Mutating a nanobody against a resolvase/invertase-type recombinase domain

The target, a resolvase/invertase-type recombinase catalytic domain-containing protein from Eubacteriales: MEKAVIALKVKSDKTGIRTAVYQACQLAMQAWRSGIEVVDCVITFGGARDILREVKVIDAKERFDTLLIYSPSQICKDKIEYLEFENFMTECFKVGIKYLRSGT

The starting binder, a nanobody of 120 residues: QVQLQESGGGLVQAGGSLRLSCAASGSIGNTYSNGWYRQAPGKQRELLASIRIGWGTRYADSVKDRFTISRDNAKNTVYLQINSLKPEDTAVYYCNSADIGPAGGYSSYWGQGTQVTVSS

Structure prediction before any mutation:
């Protein structure tokens, strides 16, 4: 069964925390409907590197296959940074990235 | 600075075995993740096996019962034991070492590769 970790980046304020709750719930619901088991969740106020640090802690304890994010632009400022983030998730953790928000 | 060097390749008959080594110039015990890949002419590089600090080995389904990854921290060396070799296993084999530091800095290193050729 495919196992996933949710990763979100939000602002450090009440609006950001509410956003994190809504997005985590939406991602968890979509994962469950797709037969994906969510095994952990990372919420950060920082950036992509903060997610990498937290993922390392999780990966050391529990095997997972997929990082679920809201969108690339939530995590990274531009496409170059996102490609570096995605490549490193693959190289270090052997984990693919999926985002459940489409451009609809 | 970490430099990786693969060795142990060569020509071997089908059904034979080889032990590939990946020696690091720095401390391989400080790197979180180590992997072995291969690339045959005209094909994409594929992940074969990985090992992480603490435990956690993974294998591609195509090699799961024939290949074993291991690490010797005292020698700064990662190994790939490749058994029951087939002509289809002919490729250049590469090792990789990757980590994330406490400040979030990341590193990824690749070796130059070692040729494995399996004759029928």
């Amino acid at each position: 069964m495919e196992k996933a970790v949710i990763a979100l980046k939000v602002k450090s304020d009440k609006t950001g925390i509410r956003t994190a709750v809504y997005q985590a719930c939406q991602l968890a619901m979509q994962a469950w409907r797709s037969g994906i088991e969510v095994v952990d969740c990372v919420i950060t106020f920082g950036g992509a590197r903060d997610i990498l640090r937290e993922v390392k802690v999780i990966d050391a304890k529990e095997r997972f296959d997929t990082l679920l994010i809201y969108s690339p632009s939530q995590i990274c400022k531009d496409k170059i940074e996102y490609l570096e983030f995605e490549n490193f998730m693959t190289e270090c953790f052997k984990v693919g990235i999926k985002y459940l928000r489409s451009g609809t | 600075q970490v430099q990786l060097q693969e060795s142990g390749g060569g020509l071997v008959q089908a059904g034979g075995s080889l032990r590939l080594s990946c020696a690091a110039s720095g401390s391989i015990g400080n790197t979180y993740s180590n992997g072995w890949y291969r690339q045959a002419p005209g094909k994409q590089r594929e992940l074969l096996a990985s090992i992480r600090i603490g435990w956690g080995t993974r294998y591609a389904d195509s090699v799961k019962d024939r290949f074993t990854i291991s690490r010797d921290n005292a020698k700064n060396t990662v190994y790939l034991q490749i058994n029951s070799l087939k002509p289809e296993d002919t490729a250049v084999y590469y090792c990789n070492s990757a980590d994330i530091g406490p400040a979030g800095g990341y590193s990824s290193y690749w070796g130059q590769g070692t040729q494995v050729t399996v004759s029928s």

The site is mostly helical. The target presents hydrophobic Leu52, Phe88, Cys92 and Phe93 among charged residues that include Arg49, Lys56, Asp59, Arg63, Glu91 and Lys94. The nanobody meets it with all three binding loops (CDR1, CDR2 and CDR3) and part of its framework. Numbering is sequential along each chain and follows no antibody scheme.

All structures and effects described here are computed, not measured by experiment. Each variant changes one binder residue and is compared with the parent sequence, meaning the best design so far.

1. Arg58Tyr replaces a CDR2 arginine that forms a salt bridge with target Asp65 and lies against the like-charged target Arg63. Predicted affinity worsens greatly. The variant has no reliable pose, so the cause is uncertain: a rigid ring may fit poorly, or the positive charge may be missed.

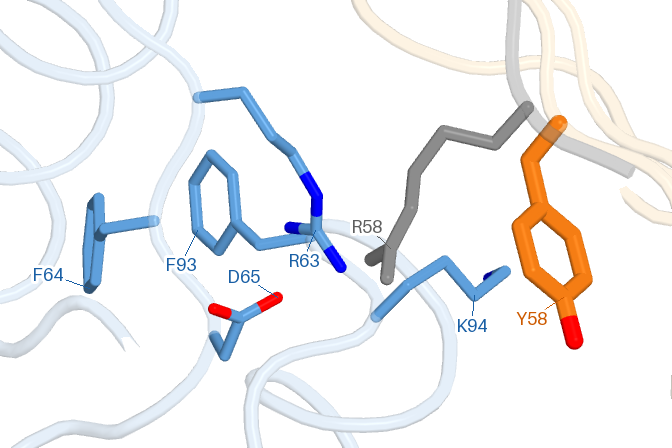
Arg58Tyr near target Arg63, Asp65 and Lys94, with the old side chain gray, the new one orange and target residues blue. Here and below, any dashes link polar atoms that lie close in one sampled model; the discussion ignores those that don't recur across predictions.

2. Ser50Leu enlarges a CDR2 serine that rests against target Lys94. Predicted affinity stands far below that of the parent sequence. No convincing complex emerges, perhaps because leucine crowds the lysine and offers nothing polar to its charged tip.

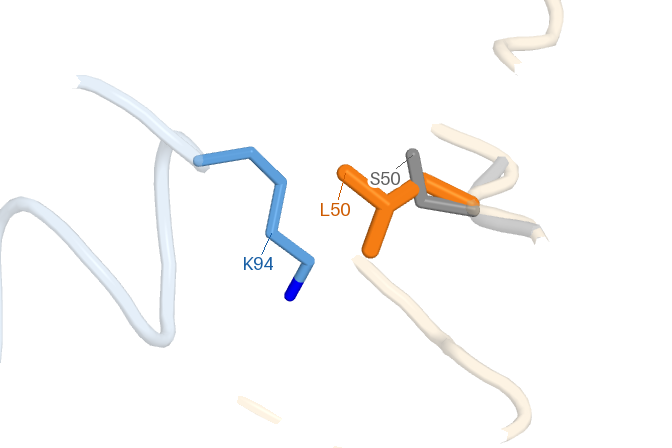
Ser50Leu, laid onto the parent's pose, beside target Lys94.

3. Arg58Lys keeps the positive charge next to target Arg63 and Asp65 but changes the group that carries it. The prediction signals little or no change in affinity, and the parent sequence stays. Lysine only grazes target Arg63, Asp65 and Lys94. The original salt bridge therefore seems dispensable, at least when a flexible, positive side chain remains.

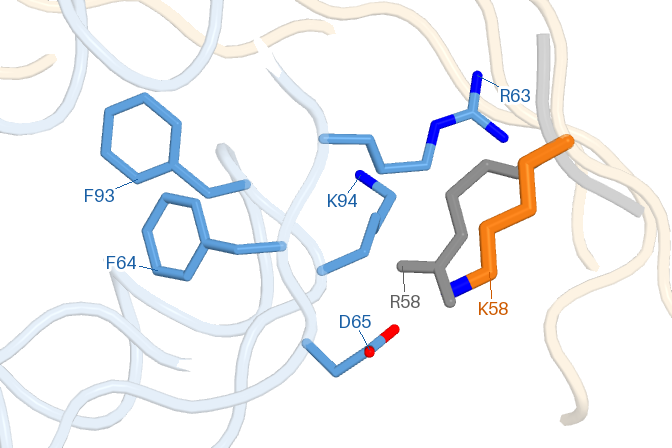
Arg58Lys with target Arg63, Asp65 and Lys94.

4. Ala98Val adds two methyl groups to a CDR3 alanine that sits against target Phe88 and Cys92. The variant's modelled affinity decreases sharply relative to the parent sequence. It cannot be placed with confidence. A hydrophobic surface rewards extra carbon only where there is room, and alanine may already fill this space.

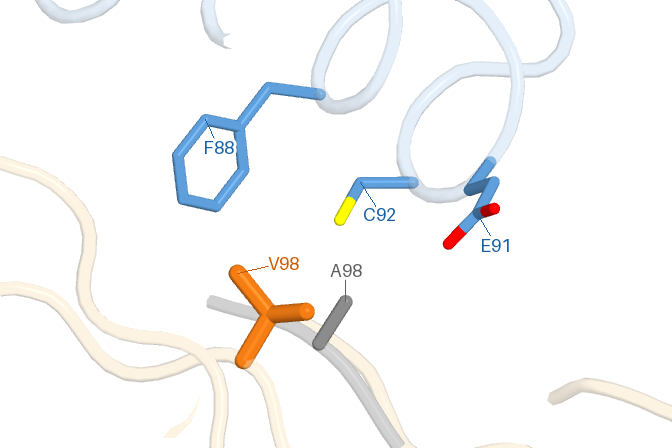
Ala98Val with target Phe88, Glu91 and Cys92.

5. Asn96Tyr puts an aromatic ring at the base of CDR3, where asparagine only brushes target Glu91 and Lys94. Set against the parent sequence, its predicted affinity comes out behind. The pose is uncertain, and the ring may be too large for the gap.

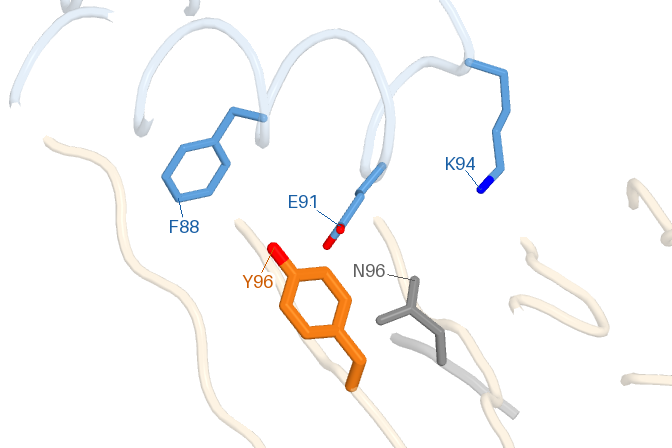
Asn96Tyr with target Phe88, Glu91 and Lys94.

6. Tyr32Lys replaces a CDR1 tyrosine that lies against target Lys56, Asp59 and Phe93 and hydrogen-bonds to Asp59 and the backbone of target Ala60. Computed affinity worsens greatly, and no dependable pose is found. Lysine could in principle pair with the aspartate, but it probably cannot replace the ring's packing, and it may repel target Lys56.

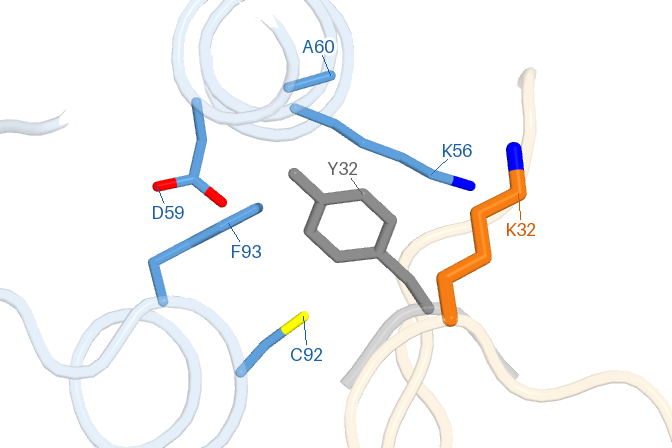
Tyr32Lys, laid onto the parent's pose, with target Lys56, Asp59, Ala60 and Phe93.

7. Ser107Met lengthens a CDR3 residue that makes only glancing contact with target Phe88. Predicted affinity stands far above that of the parent sequence, and the mutation is carried forward. Methionine itself still hardly reaches the phenylalanine, but its neighbours rearrange. Binder Tyr106 gains packing against target Glu84 and Phe85. Binder Ile100 trades a backbone hydrogen bond to target Lys56 for packing against it and leaves target Arg53, while binder Ala98 leaves target Phe88. The benefit is probably indirect, arising from how the loop settles.

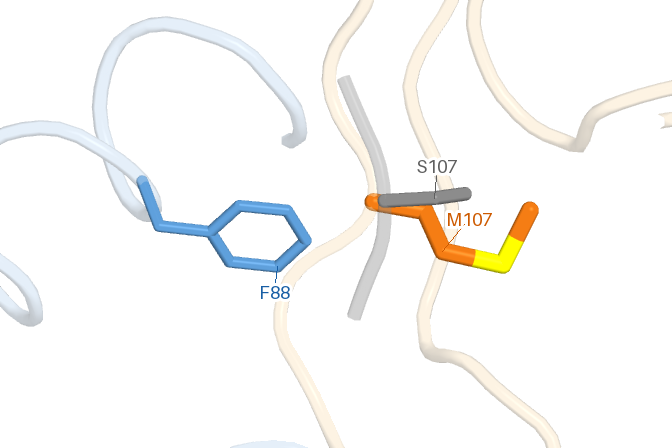
Ser107Met beside target Phe88.

8. Tyr106Asp removes a CDR3 ring that now spans target Leu52, Glu84, Phe85 and Phe88. The variant's expected affinity decreases steeply relative to the parent sequence. Aspartate keeps only target Phe88, and new packing by binder Arg52 and Ser108 does not compensate. A short acid likely leaves this largely hydrophobic patch uncovered and may be repelled by target Glu84.

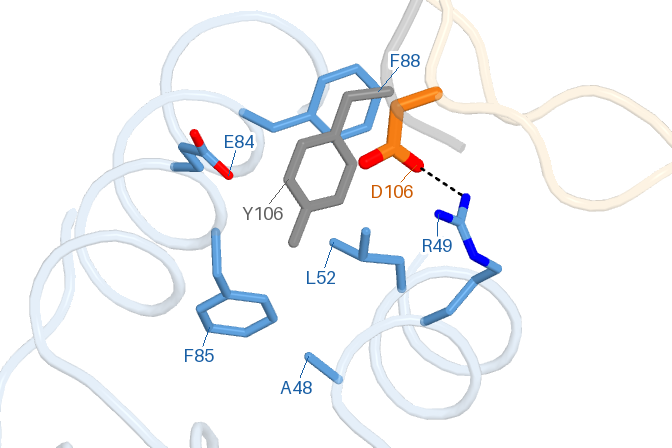
Tyr106Asp with target Leu52, Glu84, Phe85 and Phe88.

9. Ala103Pro alters a CDR3 residue whose backbone hydrogen-bonds to target Arg49. Its predicted affinity comes out ahead, making this variant the parent sequence. Proline only skims the arginine, which now bonds to the backbone of binder Gly101. Binder Asn96 gains a hydrogen bond to target Lys94, and binder Ile100 regains target Arg53. In exchange, binder Trp55 loses target Asp59 and Glu62, and binder Tyr106 loses target Phe85. Proline restricts the backbone and may steady a useful loop shape.

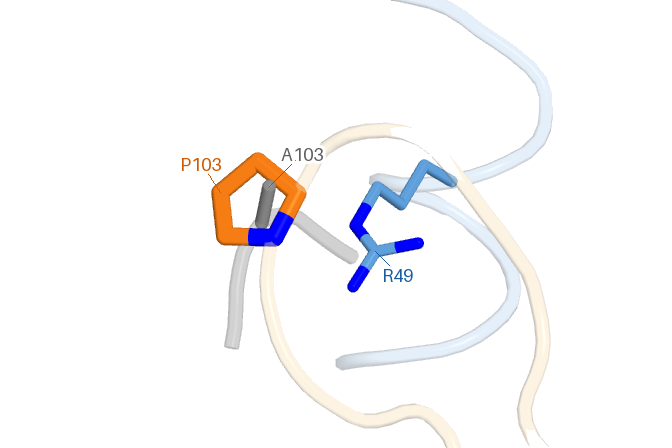
Ala103Pro beside target Arg49.

10. Gly56Asn adds a polar side chain at a CDR2 position with no lasting target contact. Modelled affinity improves, and the mutation joins the parent sequence. Asparagine lightly touches target Asp59 and Ala60, while binder Asn96 gains a hydrogen bond to the backbone of target Glu91. A small adjustment in fit may be responsible, since the local contacts explain little.

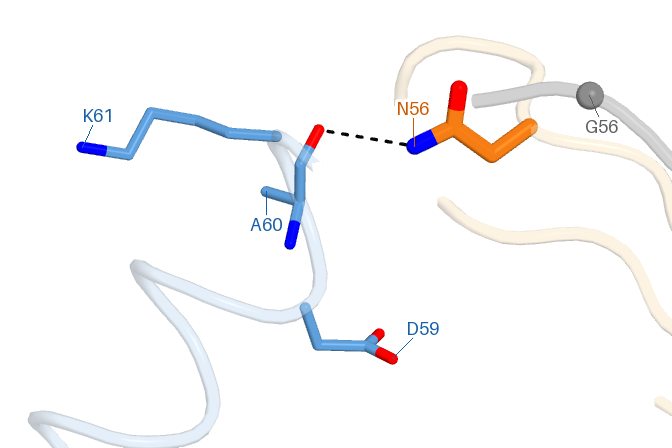
Gly56Asn with target Asp59, Ala60 and Lys61.

11. Gly101Asn changes the CDR3 glycine whose backbone bonds to target Arg49. Predicted affinity stands far below that of the parent sequence. Asparagine makes no steady contact. Binder Tyr32 loses target Lys56 and Ala60, and both it and binder Ile100 pick up target Cys92. Glycine may allow a backbone turn that other residues resist, with consequences across the interface.

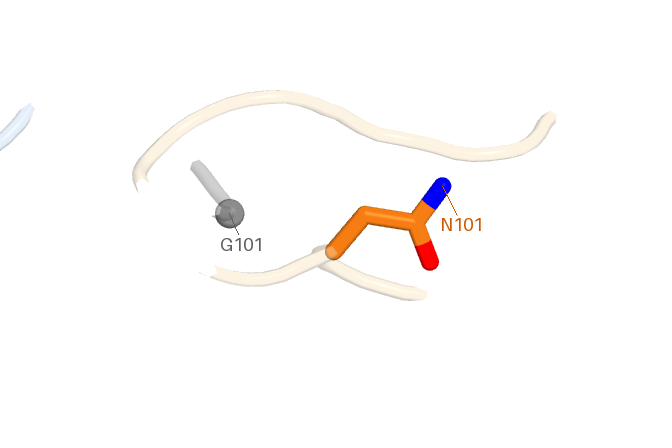
Gly101Asn, with no target residue close enough to be drawn.

12. Arg52Gln neutralizes a CDR2 arginine that forms a salt bridge with target Asp59, lies against target Phe93 and hydrogen-bonds to that residue's backbone. The prediction signals a large loss of affinity, with no trustworthy pose. Glutamine can donate hydrogen bonds, but it probably lacks the reach and charge to join these partners.

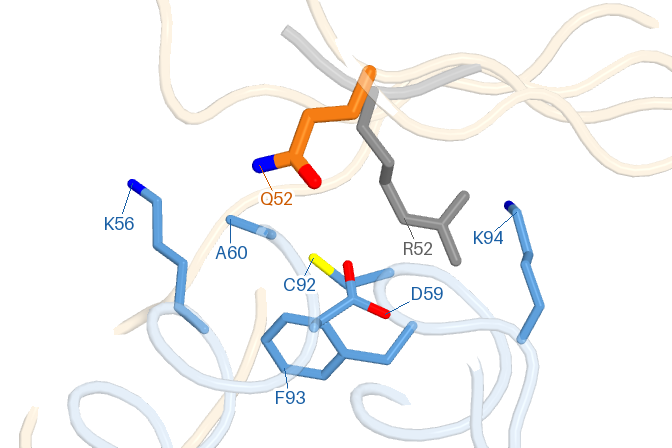
Arg52Gln, laid onto the parent's pose, with target Asp59, Phe93 and their neighbours.

13. Gly101Lys places a long, positive side chain on the backbone that bonds to target Arg49. The variant's computed affinity decreases greatly relative to the parent sequence. Lysine finds no stable partner and the pose shifts, costing binder Tyr32 its packing against target Asp59 and its bond to target Ala60. Repulsion from the arginine may contribute, but neutral asparagine also fares badly, which points to the loss of glycine itself.

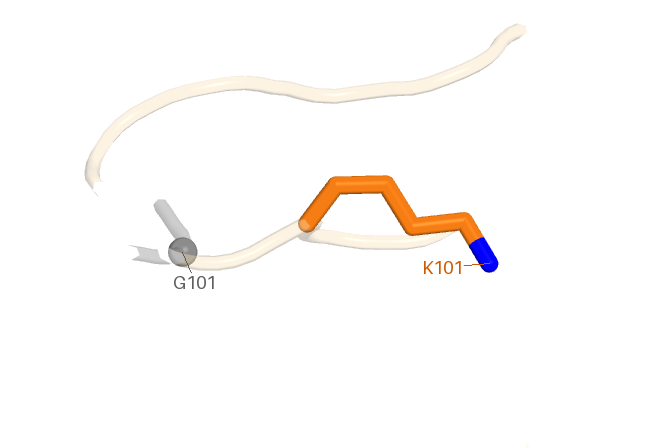
Gly101Lys, with no target residue near enough to show.

14. Tyr32Trp enlarges the ring that meets target Lys56, Asp59 and Phe93 and removes its hydroxyl. Set against the parent sequence, predicted affinity comes out far behind. No reliable pose is found. Tryptophan probably cannot reproduce tyrosine's fit and its hydrogen bonds to target Asp59 and Ala60.

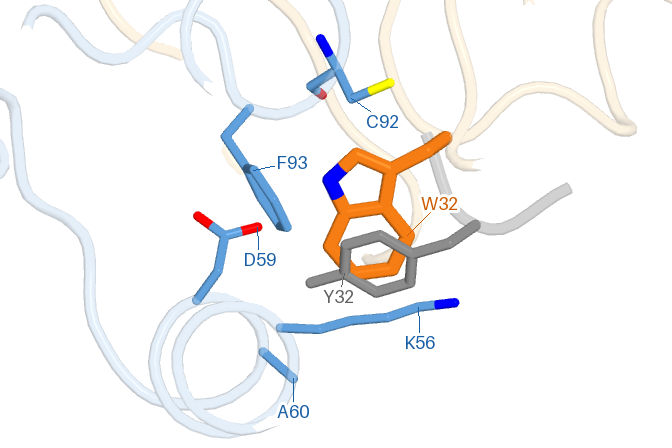
Tyr32Trp with target Lys56, Asp59, Ala60 and Phe93.

15. Arg52Thr puts a short, branched residue where arginine links target Asp59 and Phe93. Expected affinity worsens greatly, and the binder's placement is unresolved. As with glutamine, polarity alone seems a poor substitute for a long, charged side chain.

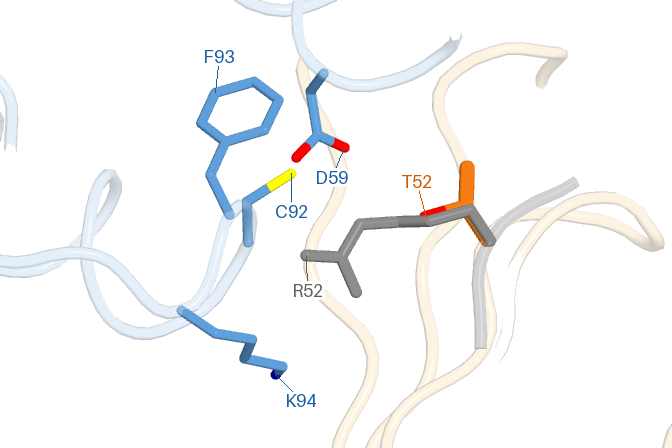
Arg52Thr, laid onto the parent's pose, with target Asp59, Cys92, Phe93 and Lys94.

16. Ala98Leu enlarges the alanine that now rests against target Cys92. Predicted affinity stands far below that of the parent sequence, and there is no convincing pose. Leucine branches farther from the backbone than valine yet also fares badly, suggesting that size is the difficulty.

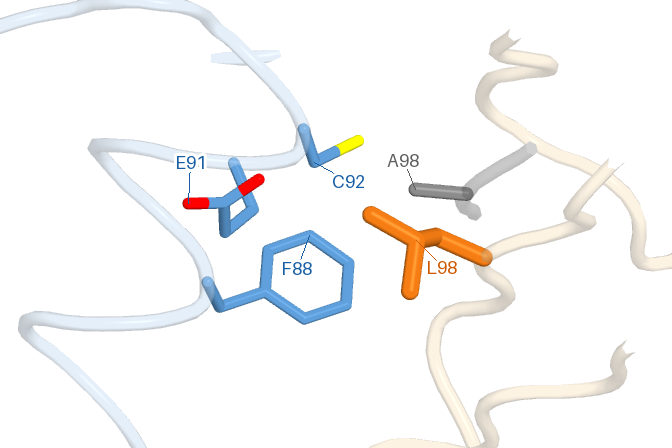
Ala98Leu with target Phe88, Glu91 and Cys92.

17. Ile100Val trims one carbon from a CDR3 side chain nestled against target Leu52, Arg53 and Lys56. The prediction signals a large drop in affinity. Valine keeps target Leu52 and Lys56 but exchanges Arg53 for Phe88 and Phe93. Binder Asn96 loses its hydrogen bonds to target Glu91 and Lys94, and binder Gly101 loses its bond to target Arg49. The smaller side chain may reseat the loop at the expense of these polar contacts.

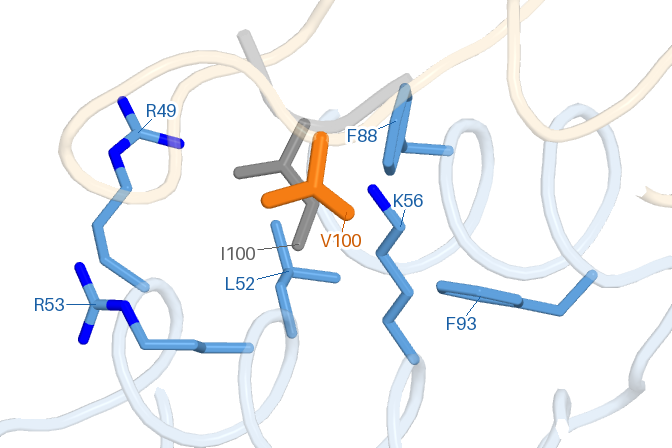
Ile100Val with target Leu52, Arg53, Lys56, Phe88 and Phe93.

18. Tyr32Phe removes only the hydroxyl from the tyrosine that bonds to target Asp59 and Ala60. The variant's modelled affinity decreases sharply relative to the parent sequence, and its pose is uncertain. Because the ring is preserved, this is the clearest sign that the hydroxyl's hydrogen bonds matter.

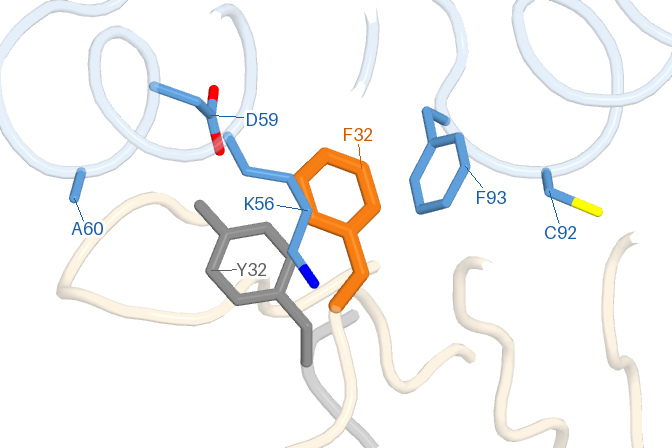
Tyr32Phe with target Lys56, Asp59, Ala60 and Phe93.

19. Arg52Met substitutes a long, uncharged side chain for the arginine at target Asp59 and Phe93. Its predicted affinity comes out far behind that of the parent sequence. The binder adopts a different pose, with methionine against target Gln30 and Leu100. Length without arginine's charge and hydrogen bonds appears insufficient to hold the original arrangement.

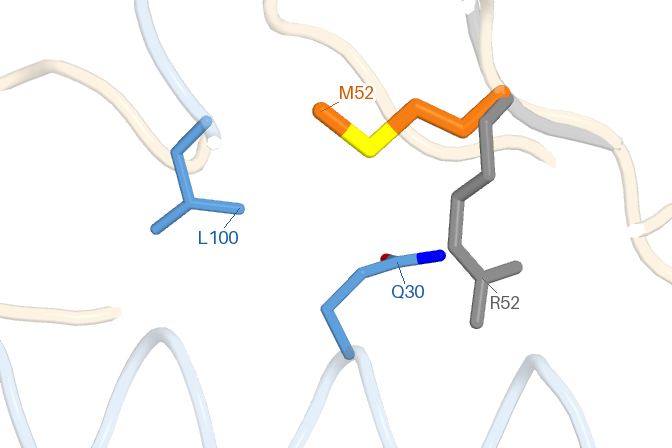
Arg52Met, with the parent binder laid onto the new pose, beside target Gln30 and Leu100.

The best design is Gly56Asn+Ala103Pro+Ser107Met, which has a confidently modelled interface and a predicted affinity far above that of the starting binder.

Its sequence: QVQLQESGGGLVQAGGSLRLSCAASGSIGNTYSNGWYRQAPGKQRELLASIRIGWNTRYADSVKDRFTISRDNAKNTVYLQINSLKPEDTAVYYCNSADIGPPGGYMSYWGQGTQVTVSS

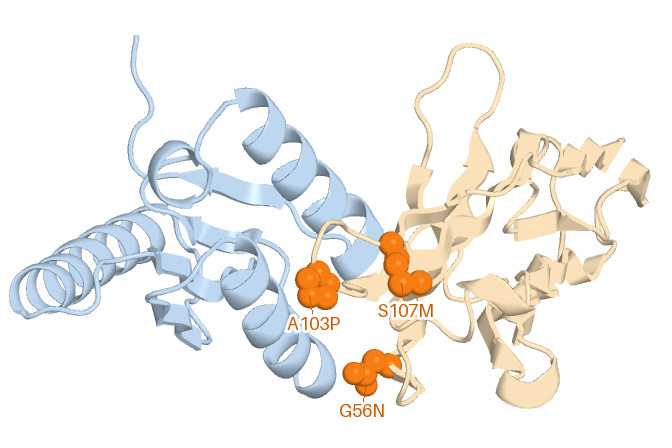
The final complex, with the target pale blue, the binder pale orange and the side chains of Gly56Asn+Ala103Pro+Ser107Met as orange spheres.

The predictions favor a binder that meets target Asp59 and Phe93 with tyrosine at position 32, supplying both ring and hydroxyl, and arginine at 52, supplying reach, charge and hydrogen bonding. In CDR3 they favor isoleucine at 100 against target Leu52, Arg53 and Lys56, and tyrosine at 106 across target Leu52, Glu84, Phe85 and Phe88. The final model also pairs binder Asp99 with target Lys56, binder Tyr37 with target Lys94, and binder Ser108 and Trp110 with target Glu91, although no variant tests these residues.

Around those contacts, the predictions favor keeping binder Ser50, Asn96, Ala98 and Gly101 compact, and they accept either arginine or lysine at 58. They disfavor added bulk at the compact positions, tyrosine at 58, an acid at 106, and even the conservative changes tried at 32 and 100. The predicted gains in affinity come from asparagine at 56, proline at 103 and above all methionine at 107, residues that scarcely touch the target and probably help by positioning those that do.